User: The target is GrdX protein from Synergistota: MKNILVVTNNPLAFEKYENSRKVEGSPVEVVEEASRMMLEGYSLLGSPLPPNGRLMKNPYRSIALVEEKGQSKSGRDLLLLENARQSLGETPFLSSEGGRGKDLAFMDLELLETSLGHR

The starting nanobody is: DVQLVESGGGVVQPGGSLRLSCVASGYTVDLDLMGWYRQAPGKEREKVAHIVGSTSTTYADSAKGRFTISRDESKNTVYLQMNSLRPEDTAAYYCRAFSLDVPAAYWGQGTLVTVSS

Backbone model:
Amino acid sequence: MKNILVVTNNPLAFEKYENSRKVEGSPVEVVEEASRMMLEGYSLLGSPLPPNGRLMKNPYRSIALVEEKGQSKSGRDLLLLENARQSLGETPFLSSEGGRGKDLAFMDLELLETSLGHR
Amino acid sequence: DVQLVESGGGVVQPGGSLRLSCVASGYTVDLDLMGWYRQAPGKEREKVAHIVGSTSTTYADSAKGRFTISRDESKNTVYLQMNSLRPEDTAAYYCRAFSLDVPAAYWGQGTLVTVSS
């Protein structure tokens, strides 16, 4: 069975998934950490971007990776991550202050769960 | 304020099918996540299915392969097609929605599904 790693700035995702890596910062920092994990033999499981522009404004982002021992890394994954970094770098994220944070974190977690279930 | 109204519940024999609908009214902003929960007598409310955006779906294990969530954004309506129903599916079914534009989740009042011979 392949090992799934969740790279996330979302406290709900970090709490739920034992194999997770907490990132401080915005979704940009999450994508940057996922890119570094490519050097550790991980591959993307699903898209590094949310499916539409409204969901891109969520200040929480979770990216699922799978460890592929002994396999060549995909240049496609690195290109997808760089495109995501550029798109997110231009995004005016919503504020997580004032009680909104729990709903935003919940929505990110649910989107992450769609990636985990697509196989 | 947003109101979620469920319909389509009823009494059905095991193996039967029902289609639940949930219509959002009184709401002018986009709903970014919609879904269904259920609560059987004596149990806690549990997720059945979510749809994030228009096509990204998740299901509880108990629903996988039997239930399908779908959405008609032009009417702010979410559906749950329930096939191969079993007595264990007997519950009150609740619609849930979230919007990035407002701070609170919305819940419907529920529709009762009874599966018995």

How does it sit?

Model: Numbering each chain sequentially, the binder covers a mostly helical patch. Its D30, D32 and D101 form salt bridges with target R54, while its K47 and H50 engage target E110. Binder V52, F98 and L100 lie against hydrophobic residues, including target L55 and M107. All structures and binding outcomes here are computed, and none has been measured.

User: Take T to F at position 57, a CDR2 residue grazing target T114. Does this candidate retain less affinity than its parent, the best design so far?

Model: No, predicted affinity is about the same. F57 brushes target T114 and R119, and its neighbours reach target H118 and R119, without evident benefit. The parent stays.

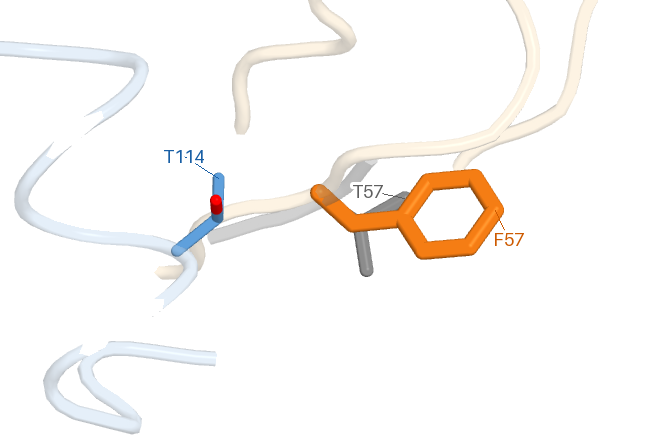
T to F at binder position 57 near target T114, with the old side chain gray, the new orange and the target blue. Dashes in these pictures mark polar contacts in a single prediction; only those that persist from model to model count as bonds in the text.

User: Binder V52 in CDR2 contacts target L55, E110 and L111. Tell me plainly whether V to L at position 52 helps or harms.

Model: Neither, by prediction, so valine stays. Leucine keeps target E110 and L111 but misses L55, and binder F98 loses target M107.

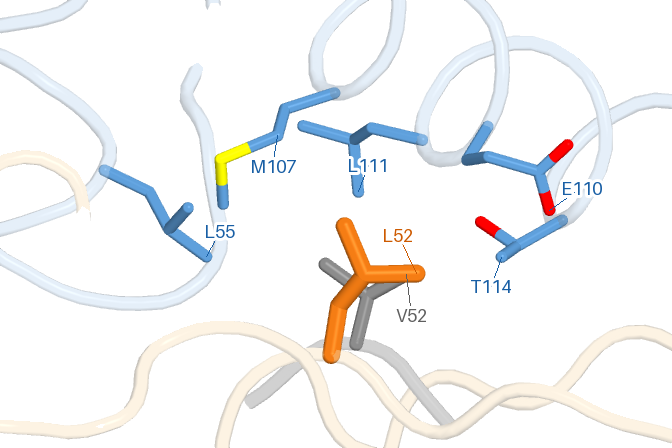
V to L at position 52, with target L55, E110 and L111.

User: Binder F98 in CDR3 rests on target D103, F106 and M107. Could F to N at position 98 weaken the interaction?

Model: Unlikely; it is predicted to strengthen it, and this becomes the parent. N98 keeps only target M107, but binder L33 now meets target F106 and binder P103 meets target R100. Removing the ring may let the surrounding loops settle closer.

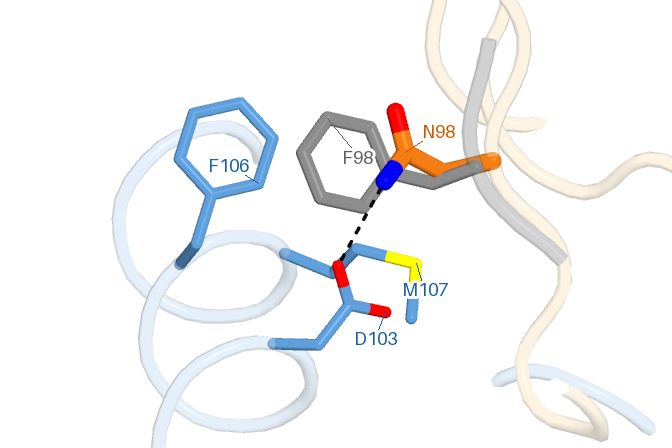
F to N at position 98, with target D103, F106 and M107.

User: Quick question: does T to L at position 57, at the fringe of target T114, improve binding?

Model: No, modelled binding stays about level, and threonine remains. Leucine only skims target T114 and R119, and binder L100 loses its backbone hydrogen bond to target R100.

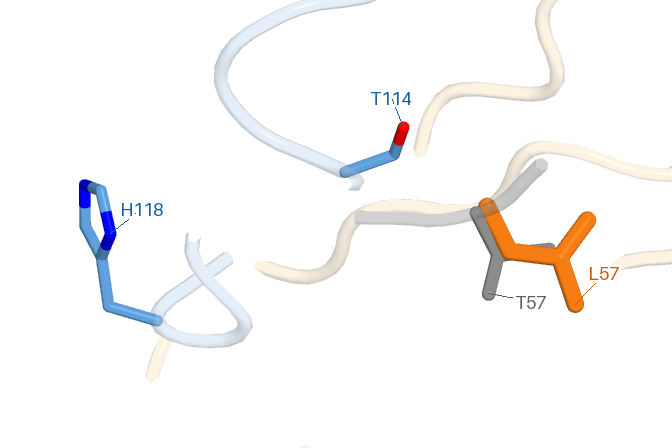
T to L at position 57, with target T114 and H118.

User: Binder L33 in CDR1 touches target F106 and E110. Would I regret ordering L to F at position 33?

Model: Probably; predicted binding gets worse, so it is dropped. F33 adds target M107, but binder K47 loses its salt bridge with target E110. The rigid ring may disturb that pairing.

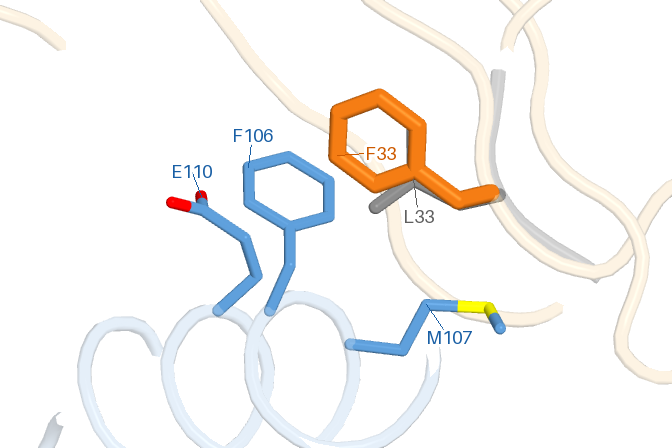
L to F at position 33, with target F106, M107 and E110.

User: Binder P103 in CDR3 leans on target R100. Does P to S at position 103 cost affinity?

Model: No, computed affinity is similar, and proline stays. Serine makes the same contact, suggesting the ring is not essential.

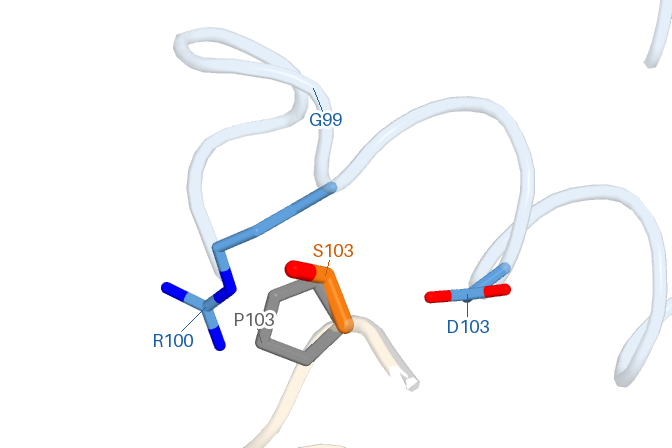
P to S at position 103, with target G99, R100 and D103.

User: Binder L100 in CDR3 nestles among target R54, L55, N58, L94 and M107, with a backbone hydrogen bond to target R100. Does L to R at position 100 help or harm?

Model: It harms predicted binding severely and is discarded. No reliable bound arrangement emerges. A long, positive side chain probably suits neither this largely hydrophobic pocket nor the arginines flanking it.

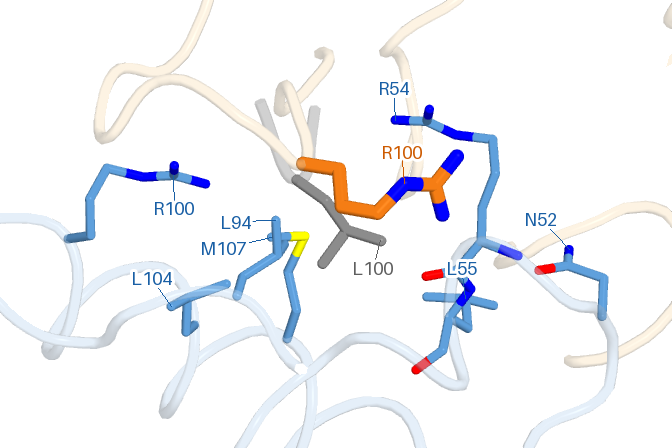
L to R at position 100, overlaid on the parent's pose, with target R54, L55, L94, R100 and M107.

User: Binder R96 in CDR3 lies against target F106. Could R to I at position 96 weaken binding?

Model: Yes, the predicted loss is large, so arginine stays. Isoleucine makes no consistent target contact. Arginine's reach may matter, perhaps allowing a cation–π interaction with the ring.

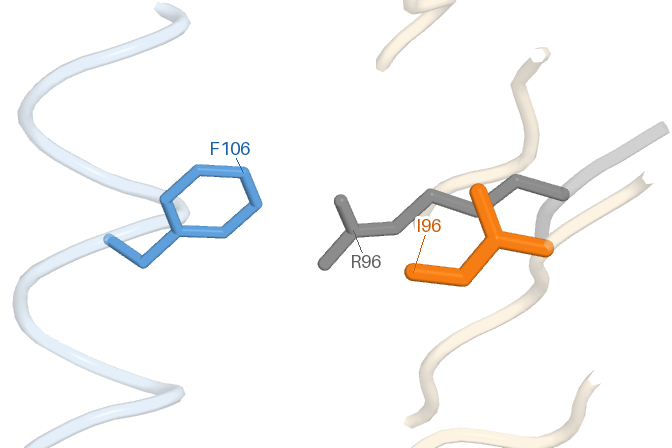
R to I at position 96, with target F106.

User: Binder S99 in CDR3 just grazes target R54 and M107. Does S to F at position 99 bind better?

Model: No, it is predicted to bind far worse and is set aside. F99 still only grazes them. Binder L100 gains target L104 but loses target R54 and its hydrogen bond, while binder P103 leaves target R100. The bulk probably distorts the loop.

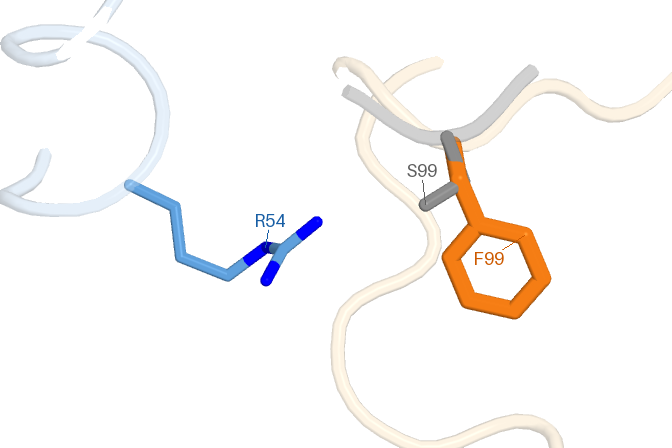
S to F at position 99, with target R54.

User: Binder V102 in CDR3 hardly reaches target D103. Is V to W at position 102 an order I'd regret?

Model: Not really; expected binding is essentially unchanged, and valine stays. Tryptophan is equally peripheral. Binder L100's backbone hydrogen bond disappears, apparently at little cost.

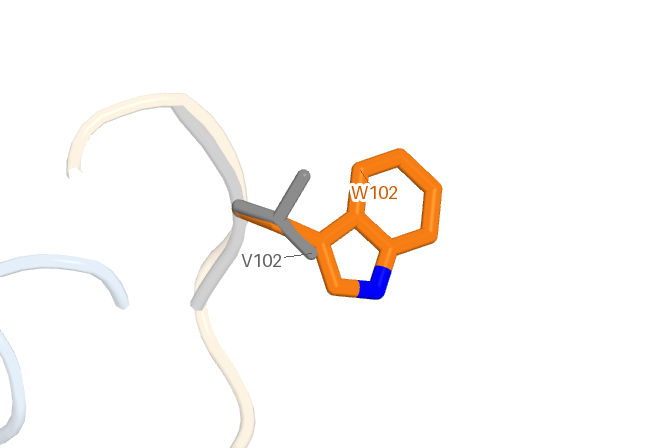
V to W at position 102, with no target residue close enough to draw.

User: Binder S56 in CDR2 touches target T114. Does S to Y at position 56 leave less affinity?

Model: No, about the same is predicted, so serine stays. Tyrosine adds target P51 and L111; the contacts don't explain why that brings no gain.

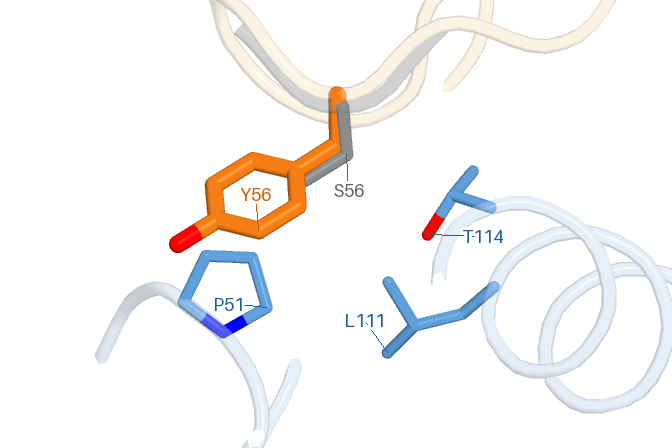
S to Y at position 56, with target P51, L111 and T114.

User: Binder D32 in CDR1 pairs with target R54. Plainly, does D to Q at position 32 help or harm?

Model: It harms modelled binding and is not kept. Glutamine hydrogen-bonds to target N52 and touches R54 and L55, but both its salt bridge and binder D101's are gone. New contacts here and elsewhere apparently cannot replace the charge pairing.

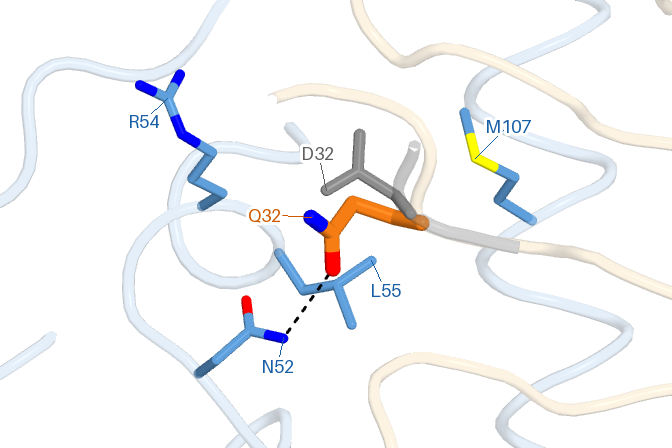
D to Q at position 32, with target N52, R54 and L55.

User: Binder D101 in CDR3 also bridges to target R54. Might D to Q at position 101 weaken the interaction?

Model: Yes, the prediction is weaker, so aspartate stays. Glutamine merely brushes target R100. Although binder K64 reaches target H118, losing a negative partner for R54 probably matters more.

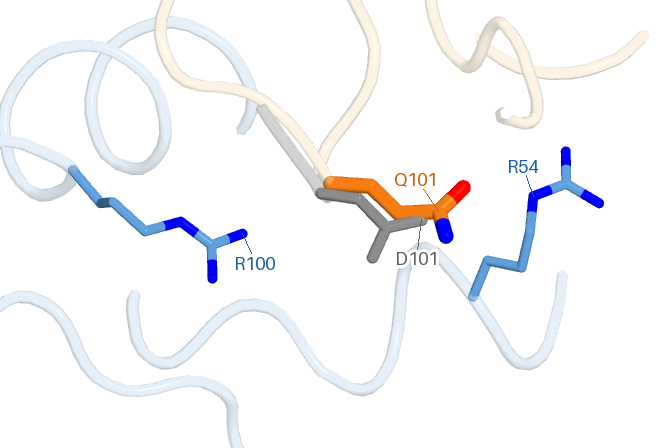
D to Q at position 101, with target R54 and R100.

User: Binder H50 in CDR2 contacts target F106 and hydrogen-bonds to target E110. Does H to K at position 50 improve binding?

Model: No, computed binding falls, and histidine stays. Lysine forms a salt bridge with target E110, and binder K47 gains one with target E113, but position 50 loses target F106. Histidine's ring probably serves the aromatic and acidic neighbours together.

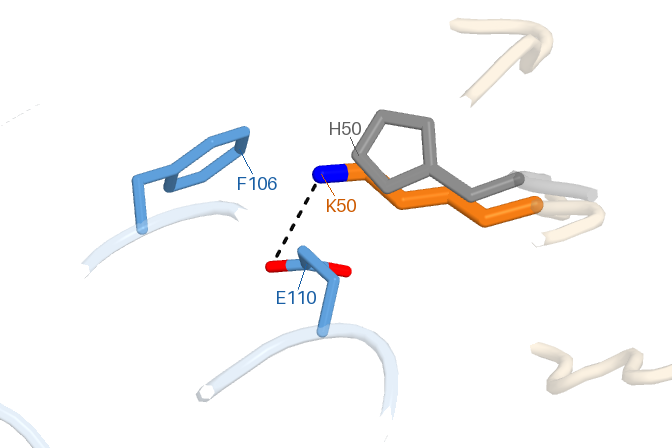
H to K at position 50, with target F106 and E110.

User: Would I regret ordering L to M at position 33, where leucine meets target F106 and E110?

Model: No, predicted binding improves, and this is the new parent. Methionine adds target M107, as phenylalanine does, but preserves binder K47's salt bridge. Its flexible chain probably fills the space without disturbing its neighbours.

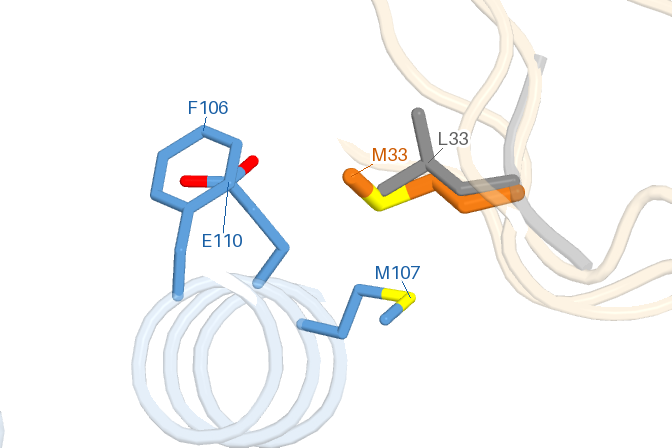
L to M at position 33, with target F106, M107 and E110.

User: Consider L to F at position 100, in the pocket lined by target R54, L55, N58, L94 and M107. Is less affinity retained?

Model: Yes, far less is predicted, so leucine stays. Phenylalanine keeps every contact and adds target L104, so contacts alone don't explain it. Taken with the arginine result, this suggests the pocket resists larger side chains.

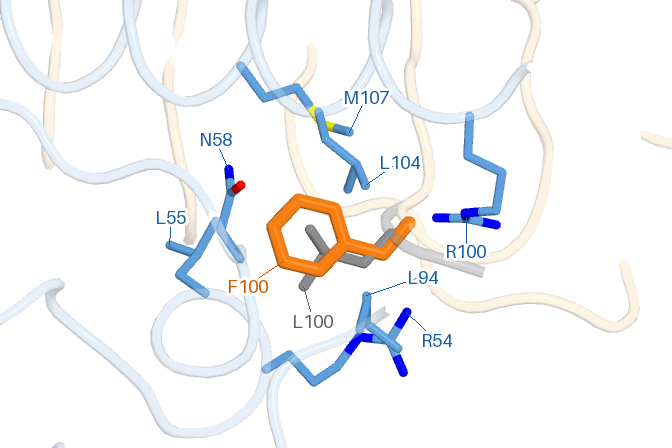
L to F at position 100, with target L55, L94, L104 and M107.

User: Does T to A at position 57, on the edge of target T114, help or harm?

Model: Neither, in the prediction, and threonine remains. Alanine still skims target T114, while binder L100's backbone hydrogen bond is lost. Position 57 seems indifferent to size.

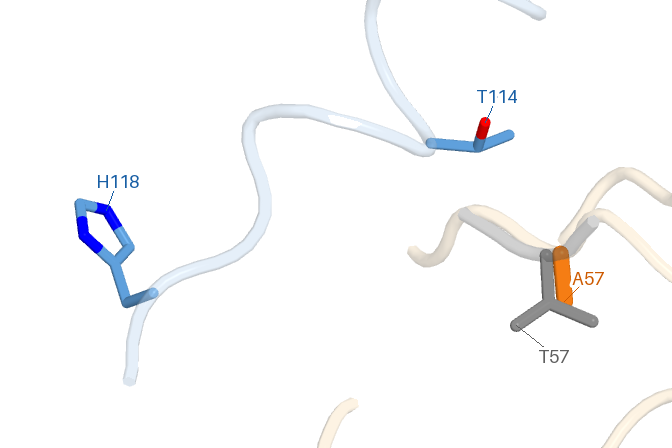
T to A at position 57, with target T114 and H118.

User: The parent now carries N98 and M33, and its V52 contacts target L55, E110 and L111. Could V to L at position 52 weaken it?

Model: Unlikely; it is predicted to strengthen binding and is kept. This time leucine holds all three contacts, including target L55. The same substitution is neutral in the starting design, so N98, M33 or both may let the longer side chain fit.

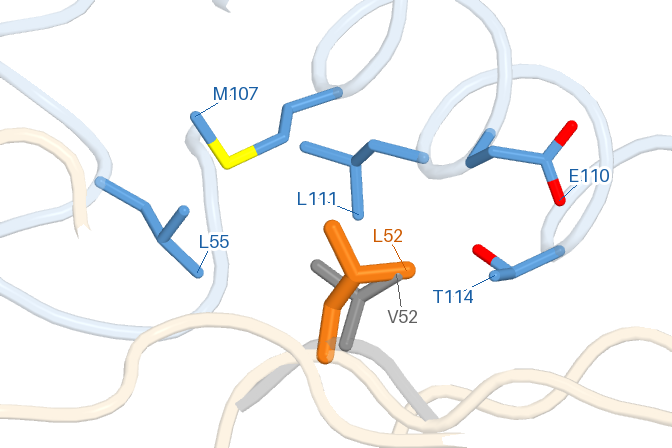
V to L at position 52 in this parent, with target L55, E110 and L111.

User: Which design comes out best, and what does this target want?

Model: The best combines F to N at position 98, L to M at position 33 and V to L at position 52. Its modelled interface is confident, and its predicted binding is far better than the start's.

Its sequence is: DVQLVESGGGVVQPGGSLRLSCVASGYTVDLDMMGWYRQAPGKEREKVAHILGSTSTTYADSAKGRFTISRDESKNTVYLQMNSLRPEDTAAYYCRANSLDVPAAYWGQGTLVTVSS

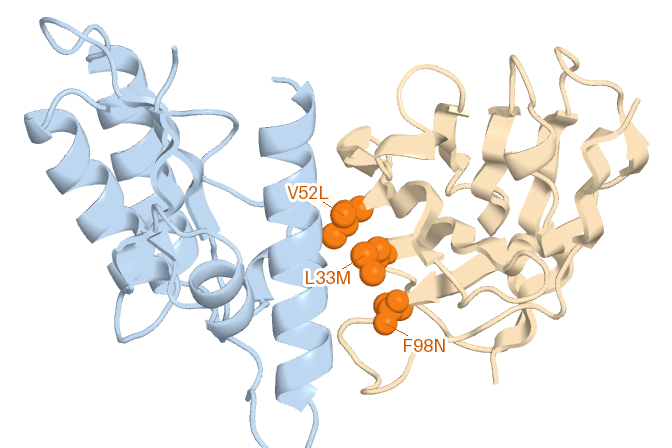
The final complex, with the target pale blue, the binder pale orange and the substituted side chains as orange spheres.

The predictions favor leucine at binder position 100 in the pocket by target L55, L94 and M107, with aspartates at 32 and 101 facing target R54. Around target F106, M107 and E110, they favor flexible M33, compact N98, long R96 and ring-bearing H50, with K47's salt bridge intact. In that setting, L52 is preferred against target L55 and L111.

They disfavor phenylalanine at binder positions 33, 98, 99 and 100, arginine at 100, isoleucine at 96, lysine at 50 and neutralizing either of those aspartates. Positions 56, 57, 102 and 103 tolerate the substitutions tried but gain nothing. Overall, they favor side chains that fit and preserve charge pairing over those that simply add contacts.